# Editing a minibinder against a Ktedonobacterales nitroreductase

The target is a nitroreductase from Ktedonobacterales.

Target sequence: MFANRIRYFNKYVFNRVMLKFAGSSRSQFAVVRHVGRRSGKAYETPIIVLAQGDAFVIALTYGPKVDWYRNLVTAEHGTLLWQKKTYEIGKPESLDQAVALPLFPAFERFILQRSGVQDFVRVKSSIALPTSA

Starting minibinder: QKEPFDEEFTESDFQTFAAIMAVLRRYGGPEYREPSRVFDAYFDSGQYRKAKKVYLEVIEEFEAE

Folding the sequences together gives this model.
């Protein structure tokens, strides 16, 4: 099966690859759970995050116009699965790329730079996050 | 001469392919190590048709799992 649609929809392939490893103890990929603004249905979207103190710094891999981010902004809360644990998260606040990007570990920073990601946000967690070395 | 990238995919698309291959190499297991290295070699040398072929073969196998 070699449908040209897979070639045209690189975002879908990237999401499928990230989702396979998201939430595991081996990766910094997380899953955000959000509710569609119009559909009312629950969705799960893979995202690249950095846990920092009581917050997650989240890369907007596909920019700020994507559904999961707009849903999170509207609801002002959401659920995030990271490292096999579930966290309640709050309203996102924008964070400059120049501040956010250097905080990520080398591998995730390489991925983000190669993907051209410029938009980052910070969300607070309802509980303290494990400190990563 | 035609562009170094095919009509379906841009330079940005190939950067995304490279990111995907890097993720698979890091987390996907040893079977992705050589294909990722080969992809990078083709991409870095401007052999984009060959890089695309490697990428598509890897993704086909990933999707079959």
């Amino acid at each position: 099966m070699f449908a040209n649609r897979i070639r045209y929809f690189n975002k879908y392939v990237f999401n499928r690859v990230m989702l396979k490893f998201a939430g595991s103890s081996r990766s910094q990929f997380a899953v955000v759970r959000h509710v569609g603004r119009r559909s009312g249905k629950a969705y799960e979207t893979p995202i690249i995050v950095l846990a920092q103190g009581d917050a997650f710094v989240i890369a907007l891999t596909y920019g700020p116009k994507v559904d999961w981010y707009r849903n999170l902004v509207t609801a002002e809360h959401g659920t995030l699965l990271w490292q096999k644990k579930t966290y309640e998260i709050g309203k996102p606040e924008s964070l400059d790329q120049a501040v956010a990007l250097p905080l990520f570990p080398a591998f995730e920073r390489f991925i983000l730079q190669r993907s051209g990601v410029q938009d980052f946000v910070r969300v607070k967690s309802s509980i303290a996050l494990p400190t990563s070395a | 001469q035609k562009e170094p990238f095919d009509e379906e995919f841009t330079e940005s698309d190939f950067q995304t392919f490279a990111a995907i291959m890097a993720v698979l190499r890091r987390y996907g297991g040893p079977e992705y190590r050589e294909p990722s290295r080969v992809f990078d070699a083709y991409f870095d040398s401007g052999q984009y048709r060959k890089a695309k072929k490697v990428y598509l073969e890897v993704i086909e196998e990933f999707e079959a799992e």

Every structure and binding outcome described here is computed, and none is measured.

## The flanking loop and helices

Q: In the starting design, our current lead, binder F9 rests on target R7, A22 grazes target F107, F110 and I111, and E63 forms a salt bridge with target R16. What does F9Q/A22W/E63Y do?

A: Predicted affinity falls sharply, and no reliable pose emerges. Losing the salt bridge or crowding position 22 could each contribute, but the edits are not tested separately.

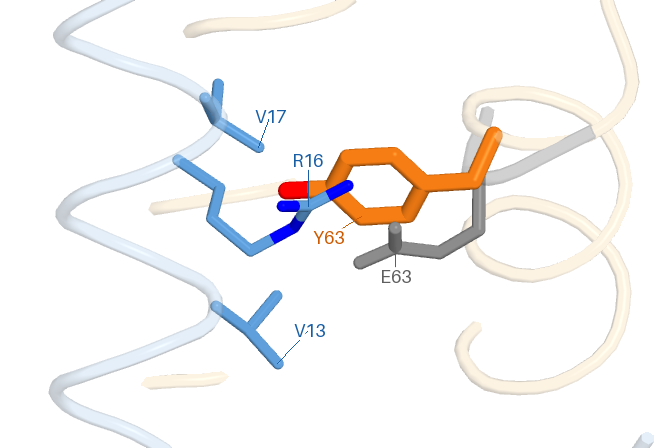
E63Y, overlaid on the lead's pose near target V13, R16 and V17, with the old side chain gray, the new one orange and target residues blue. In every panel, a dashed line is a polar contact in that particular model; the text follows the consensus of the predictions, so the two can differ.

Q: Binder E60, in helix 3, lies against target F2. How does E60M fare?

A: It ranks worse, and its placement is uncertain. Methionine might seem a natural partner for phenylalanine, and the contacts do not explain the result.

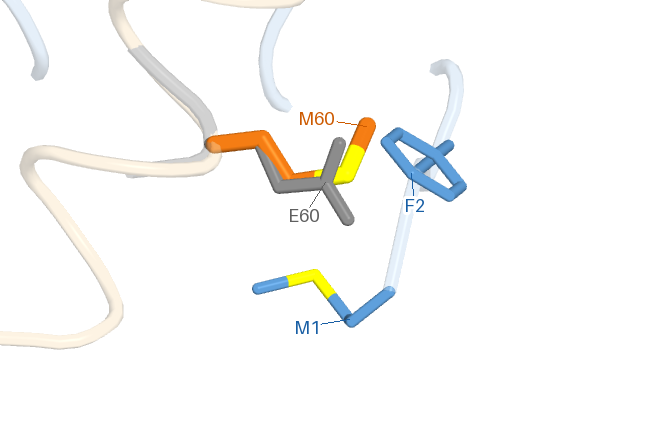
E60M, overlaid on the lead's pose near target M1 and F2.

Q: Binder E8 pairs with target R7, Y27 nestles among target F21, R26, S27, F29 and F107, and L56 has no lasting target contact. What about E8D/Y27N/L56Y?

A: This is a far poorer predicted binder, with no dependable pose. Removing a ring from aromatic surroundings is a plausible cause, though the other edits may matter too.

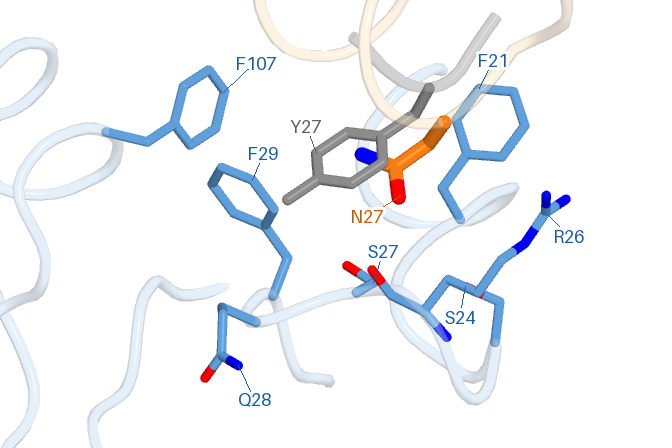
Y27N beside target F21, R26, S27, F29 and F107.

## Along helix 1

Q: Binder T16 only brushes target N10. What happens with T16L?

A: Predicted affinity rises greatly, and this variant becomes the current lead. L16 lies against target N10, K11 and F14. Its longer, nonpolar side chain probably covers surface that threonine cannot reach, and leucine also suits a helix better. The gain comes despite binder D13 losing its hydrogen bond to target N10 and binder L24 leaving target F21.

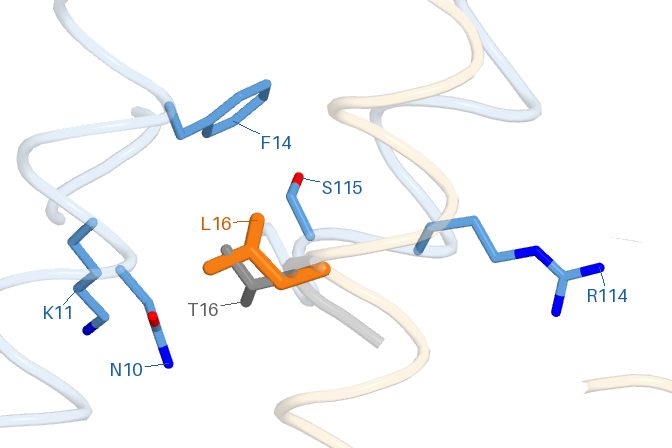
T16L beside target N10, K11 and F14.

Q: Binder I20 touches target V13 and F14, and binder R26 leans on target F107. Binder Y27 sits in its aromatic cluster, with a backbone hydrogen bond to target R26. Where does I20T/R26E/Y27D rank?

A: Far worse than the lead, and without a trustworthy pose. The edits put negative charges beside phenylalanine rings, which probably cannot repay the cost of stripping water from them.

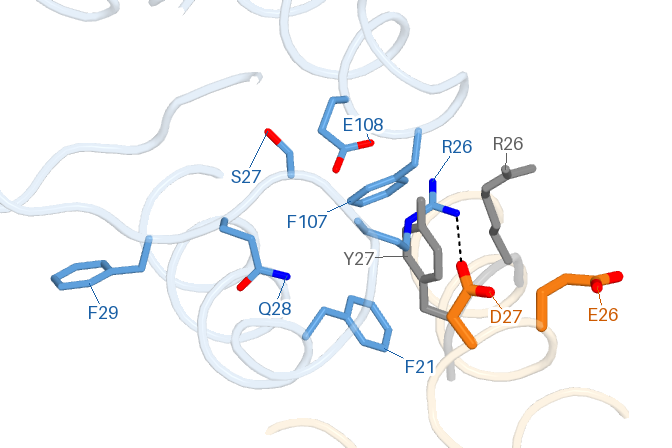
Y27D and R26E near target F21, R26, F29 and F107.

Q: Binder L16 covers target N10, K11 and F14, F17 touches target N10, and I20 meets target V13 and F14. What comes of L16Q/F17M/I20T?

A: Predicted affinity is about unchanged, so the lead stays. Q16 touches target N10, F14 and S115 and hydrogen-bonds to K11 and S115. M17 just grazes target N10, while T20 meets target F14 and V17. Binder A19 also reaches target F14, and binder Y55 hydrogen-bonds to target N10. New polar contacts may offset the loss of nonpolar bulk.

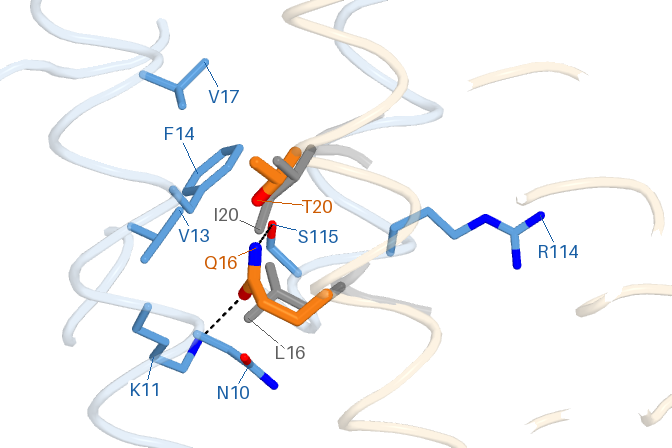
L16Q and I20T near target N10, K11, F14, V17 and S115.

Q: Binder A19 sits against target I111 and R114. What is the effect of A19M?

A: The variant ranks far worse. M19 reaches target F14, T61 and S115, and new contacts appear elsewhere, including a salt bridge from binder D40 to target R114. However, binder Q15 loses its hold on target R114, and binder L16 leaves target K11. The longer side chain seems to shift the helix, suggesting that alanine's small size permits a close fit.

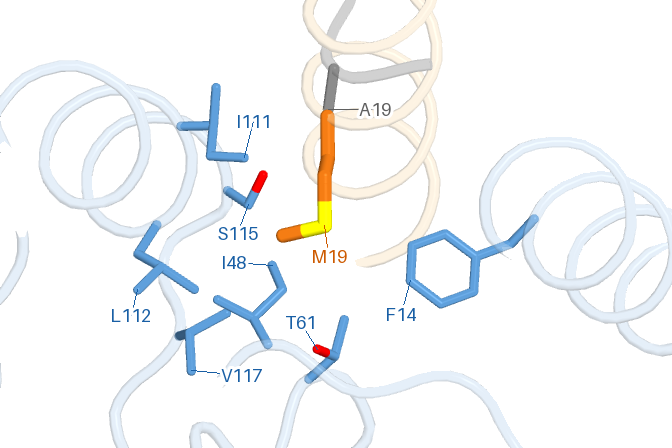
A19M among target F14, T61, I111 and S115.

Q: Besides A19 on target I111 and R114, the binder has L24 on target V17 and R26 on target F107. How does A19K/L24K/R26D compare?

A: Predicted affinity falls steeply, and the pose is unresolved. Each edit places a new charge against a nonpolar partner, and lysine may also be too long for position 19.

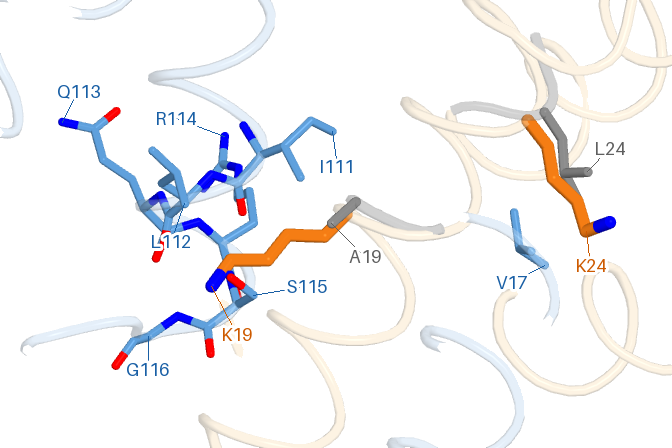
A19K and L24K, overlaid on the lead's pose near target V17, I111 and R114.

Q: Binder I20 contacts target V13 and F14, Y27 occupies the cluster around target F21, and E65 forms a salt bridge with target K20. What does I20F/Y27S/E65W bring?

A: A much poorer predicted binder that finds no convincing pose. The added rings apparently cannot make up for the lost tyrosine and charge pair, and may cause crowding of their own.

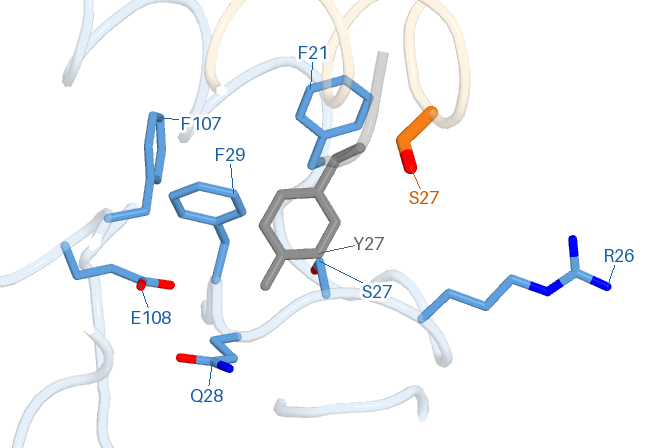
Y27S near target F21, R26, F29 and F107.

Q: Binder V23 faces target V17, F21, F29 and I111. What does V23M do?

A: It ranks far worse. M23 keeps target V17, F29 and I111 but trades F21 for F14. Binder L16 leaves target K11, and binder Y27 stops resting on target R26 and hydrogen-bonds to target E108. With this lead's neighboring side chains, the extra length may unsettle the helix.

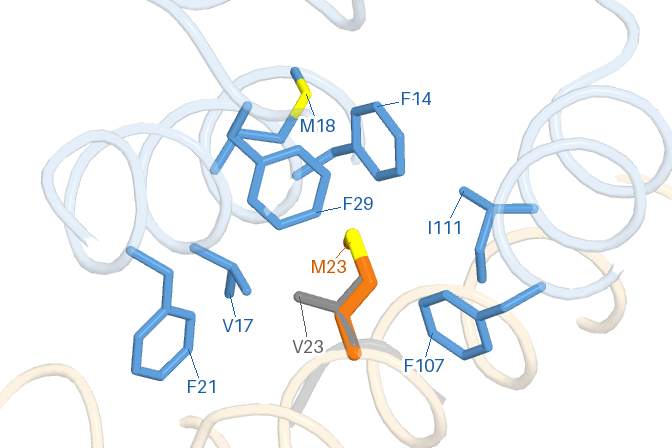
V23M among target F14, V17, F21, F29 and I111.

Q: Binder Y27 touches target F21, R26, S27, F29 and F107. What happens with Y27N alone?

A: Predicted affinity falls a long way. N27 retains only target F21, and binder L24 regaining that same residue does not compensate. This single edit isolates the tyrosine's importance: its broad ring probably spans the cluster in a way that a short amide cannot.

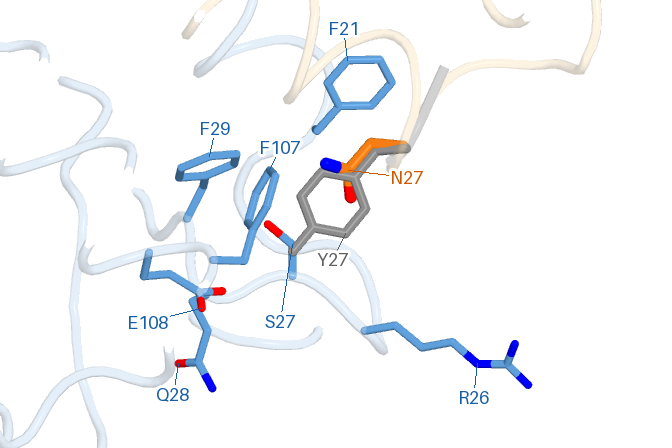
Y27N near target F21, R26, S27, F29 and F107.

## Helix 1, helix 3 and the neighboring loop

Q: In the current lead, binder F9 touches target I6, A22 touches target F110, and E63 pairs with target R16. How does F9L/A22F/E63D do?

A: The variant is a far poorer predicted binder, with no settled pose. As with tryptophan earlier, a ring at position 22 may not fit, and aspartate may fall short of target R16. Neither idea is tested alone.

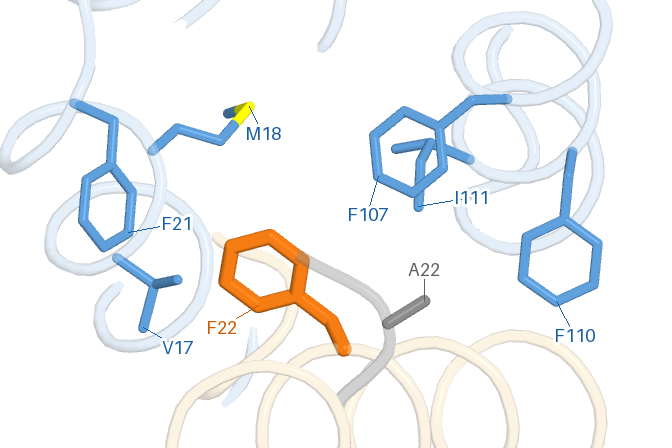
A22F, overlaid on the lead's pose near target F107, F110 and I111.

Q: Binder F62 lies across target R16, V17 and K20, while I20 meets target V13 and F14 and Y27 sits by target F21 and F29. Where does I20T/Y27D/F62W land?

A: It ranks far worse and cannot be placed reliably. Since Y27N alone is costly, losing the tyrosine is the likeliest cause, which leaves the effect of F62W unknown.

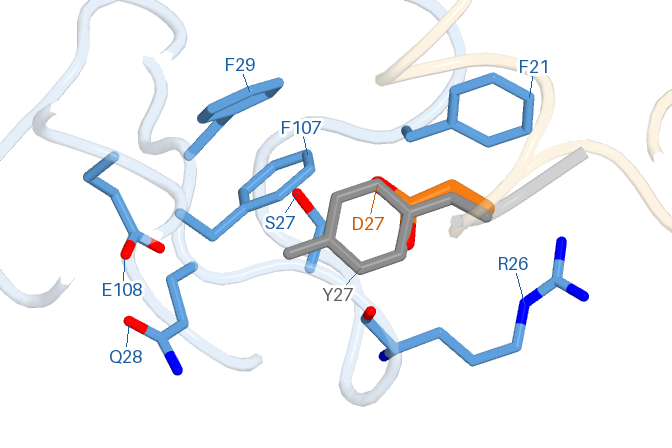
Y27D near target F21, R26, F29 and F107.

Q: Binder F17 touches target N10, A18 skims target F110, and E61 has no persistent target contact. What follows from F17M/A18Q/E61K?

A: Predicted affinity rises, and all three edits carry forward into the new lead. Q18 rests on target F110, M17 only grazes target I6 and N10, and K61 still has no steady partner. Binder Y55 gains a hydrogen bond to target N10, while binder Q15 loses one to target R114. Glutamine's longer reach may help, but no edit can be credited alone.

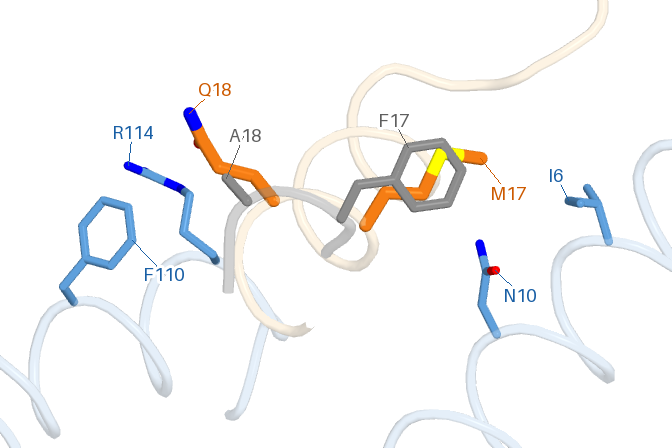
A18Q and F17M near target I6, N10, F110 and R114.

Q: Binder F9 meets target I6, L24 meets target V17, and I59 touches target F9 and V13. What about F9Y/L24P/I59V?

A: Predicted affinity falls heavily, with no credible pose. Proline lacks the backbone hydrogen that a helix needs, so L24P may distort helix 1, although the other edits could contribute.

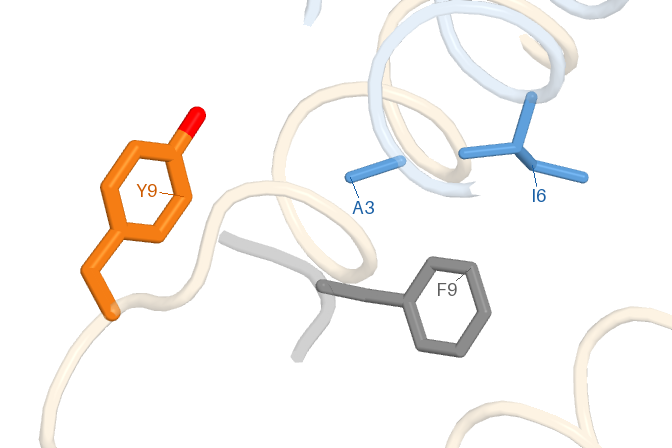
F9Y, overlaid on the lead's pose near target A3 and I6.

Q: Binder I20 contacts target V13 and F14, V23 faces target V17, F21, F29 and I111, and Y55 hydrogen-bonds to target N10. How does I20T/V23M/Y55F compare?

A: It is a better predicted binder and becomes the current lead. T20 touches target V17, and M23 spreads across target F14, V17, M18, F29 and I111. F55 loses the hydrogen bond and only brushes the target. Binder D13 gains a backbone hydrogen bond to target N10, and binder A19 reaches target F14.

Recall that V23M alone ranked far worse. The smaller threonine at position 20 may make room for methionine, though Y55F and the edits inherited since then could also explain the difference.

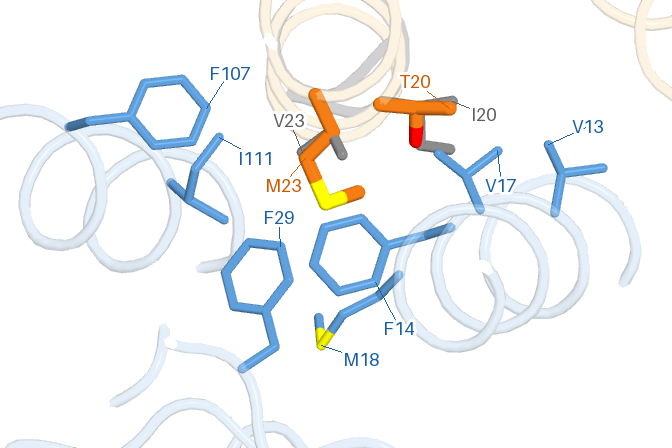
V23M and I20T among target F14, V17, M18, F29 and I111.

Q: Binder D13 pairs with target R7, M23 fills the patch around target F14 and M18, and F62 covers target R16, V17 and K20. What does D13E/M23W/F62I do?

A: It ranks far worse, and the pose is uncertain. Rigid tryptophan may overfill a space that flexible methionine can follow, and isoleucine offers less surface than phenylalanine at position 62.

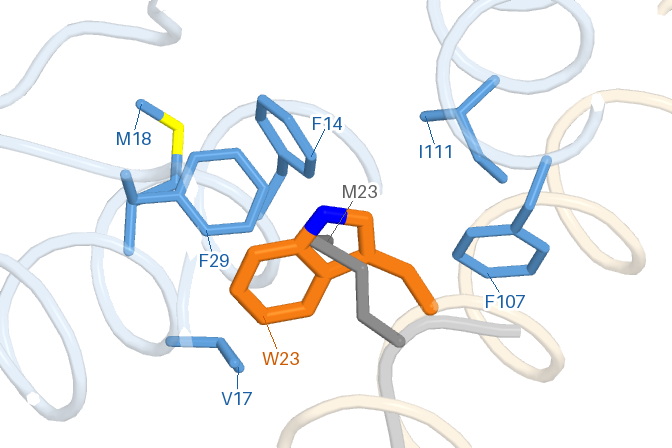
M23W near target F14, V17, M18, F29 and I111.

Q: Binder Q18 rests on target F110 and hydrogen-bonds to target R114. Y27 still occupies the aromatic cluster, and F62 covers target R16, V17 and K20. What is the result of Q18R/Y27R/F62P?

A: Predicted affinity falls sharply, and no clear pose remains. The new arginines may be repelled by target R114 and R26, while proline may disrupt helix 3. The lead stays.

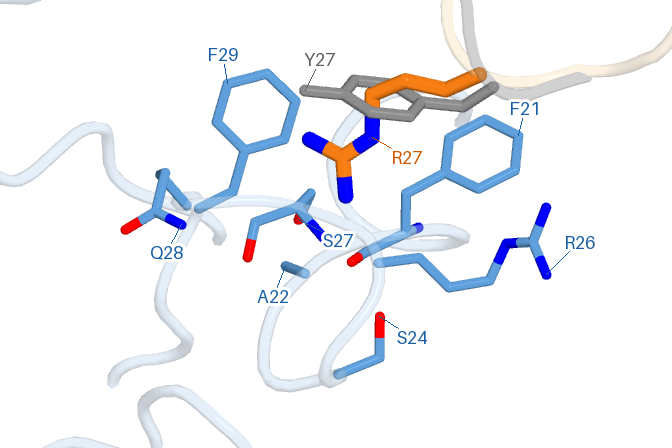
Y27R, overlaid on the lead's pose near target F21, R26 and F29.

## What the predictions favor

The best design overall carries T16L/F17M/A18Q/I20T/V23M/Y55F/E61K. It ranks far better than the start, and its interface is predicted with confidence.

Final sequence: QKEPFDEEFTESDFQLMQATMAMLRRYGGPEYREPSRVFDAYFDSGQYRKAKKVFLEVIEKFEAE

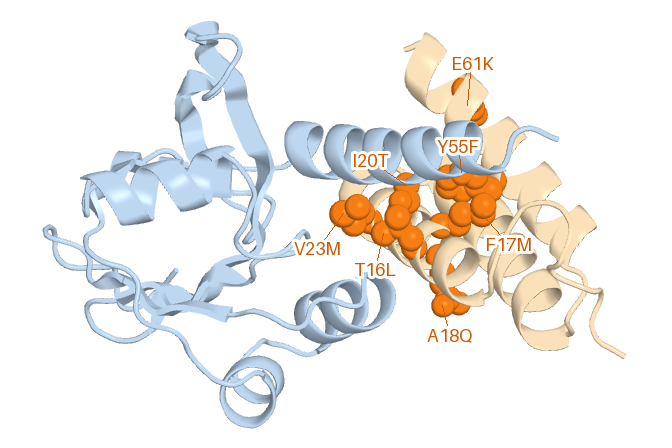
The final complex, with the target pale blue, the binder pale orange and side chains that differ from the start as orange spheres.

The predictions favor a helix that lays a close-fitting, largely nonpolar face along the target. Single edits give the firmest lessons: leucine rather than threonine at binder position 16, against target N10, K11 and F14; a small alanine at 19, beside target I111; and tyrosine at 27, among target F21, F29 and F107. Glutamine at 16 is tolerated in combination. Methionine at 23 is favored only in a design that also has other edits, including the smaller threonine at 20.

Evidence for the remaining positions comes from combined edits. The best design keeps binder A22 small beside target F110, with L24 and F62 on target V17 and I59 on target V13. Polar side chains line the rim: binder Q18 hydrogen-bonds to target R114, while binder D13, E63 and E65 pair with target R7, R16 and K20, respectively.

The predictions argue against replacing binder Y27 with a small or charged residue, enlarging A19 or making the E60M edit. Less directly, they discourage bulky rings at 22 and 23, new charges against the nonpolar face, and proline in either contacting helix.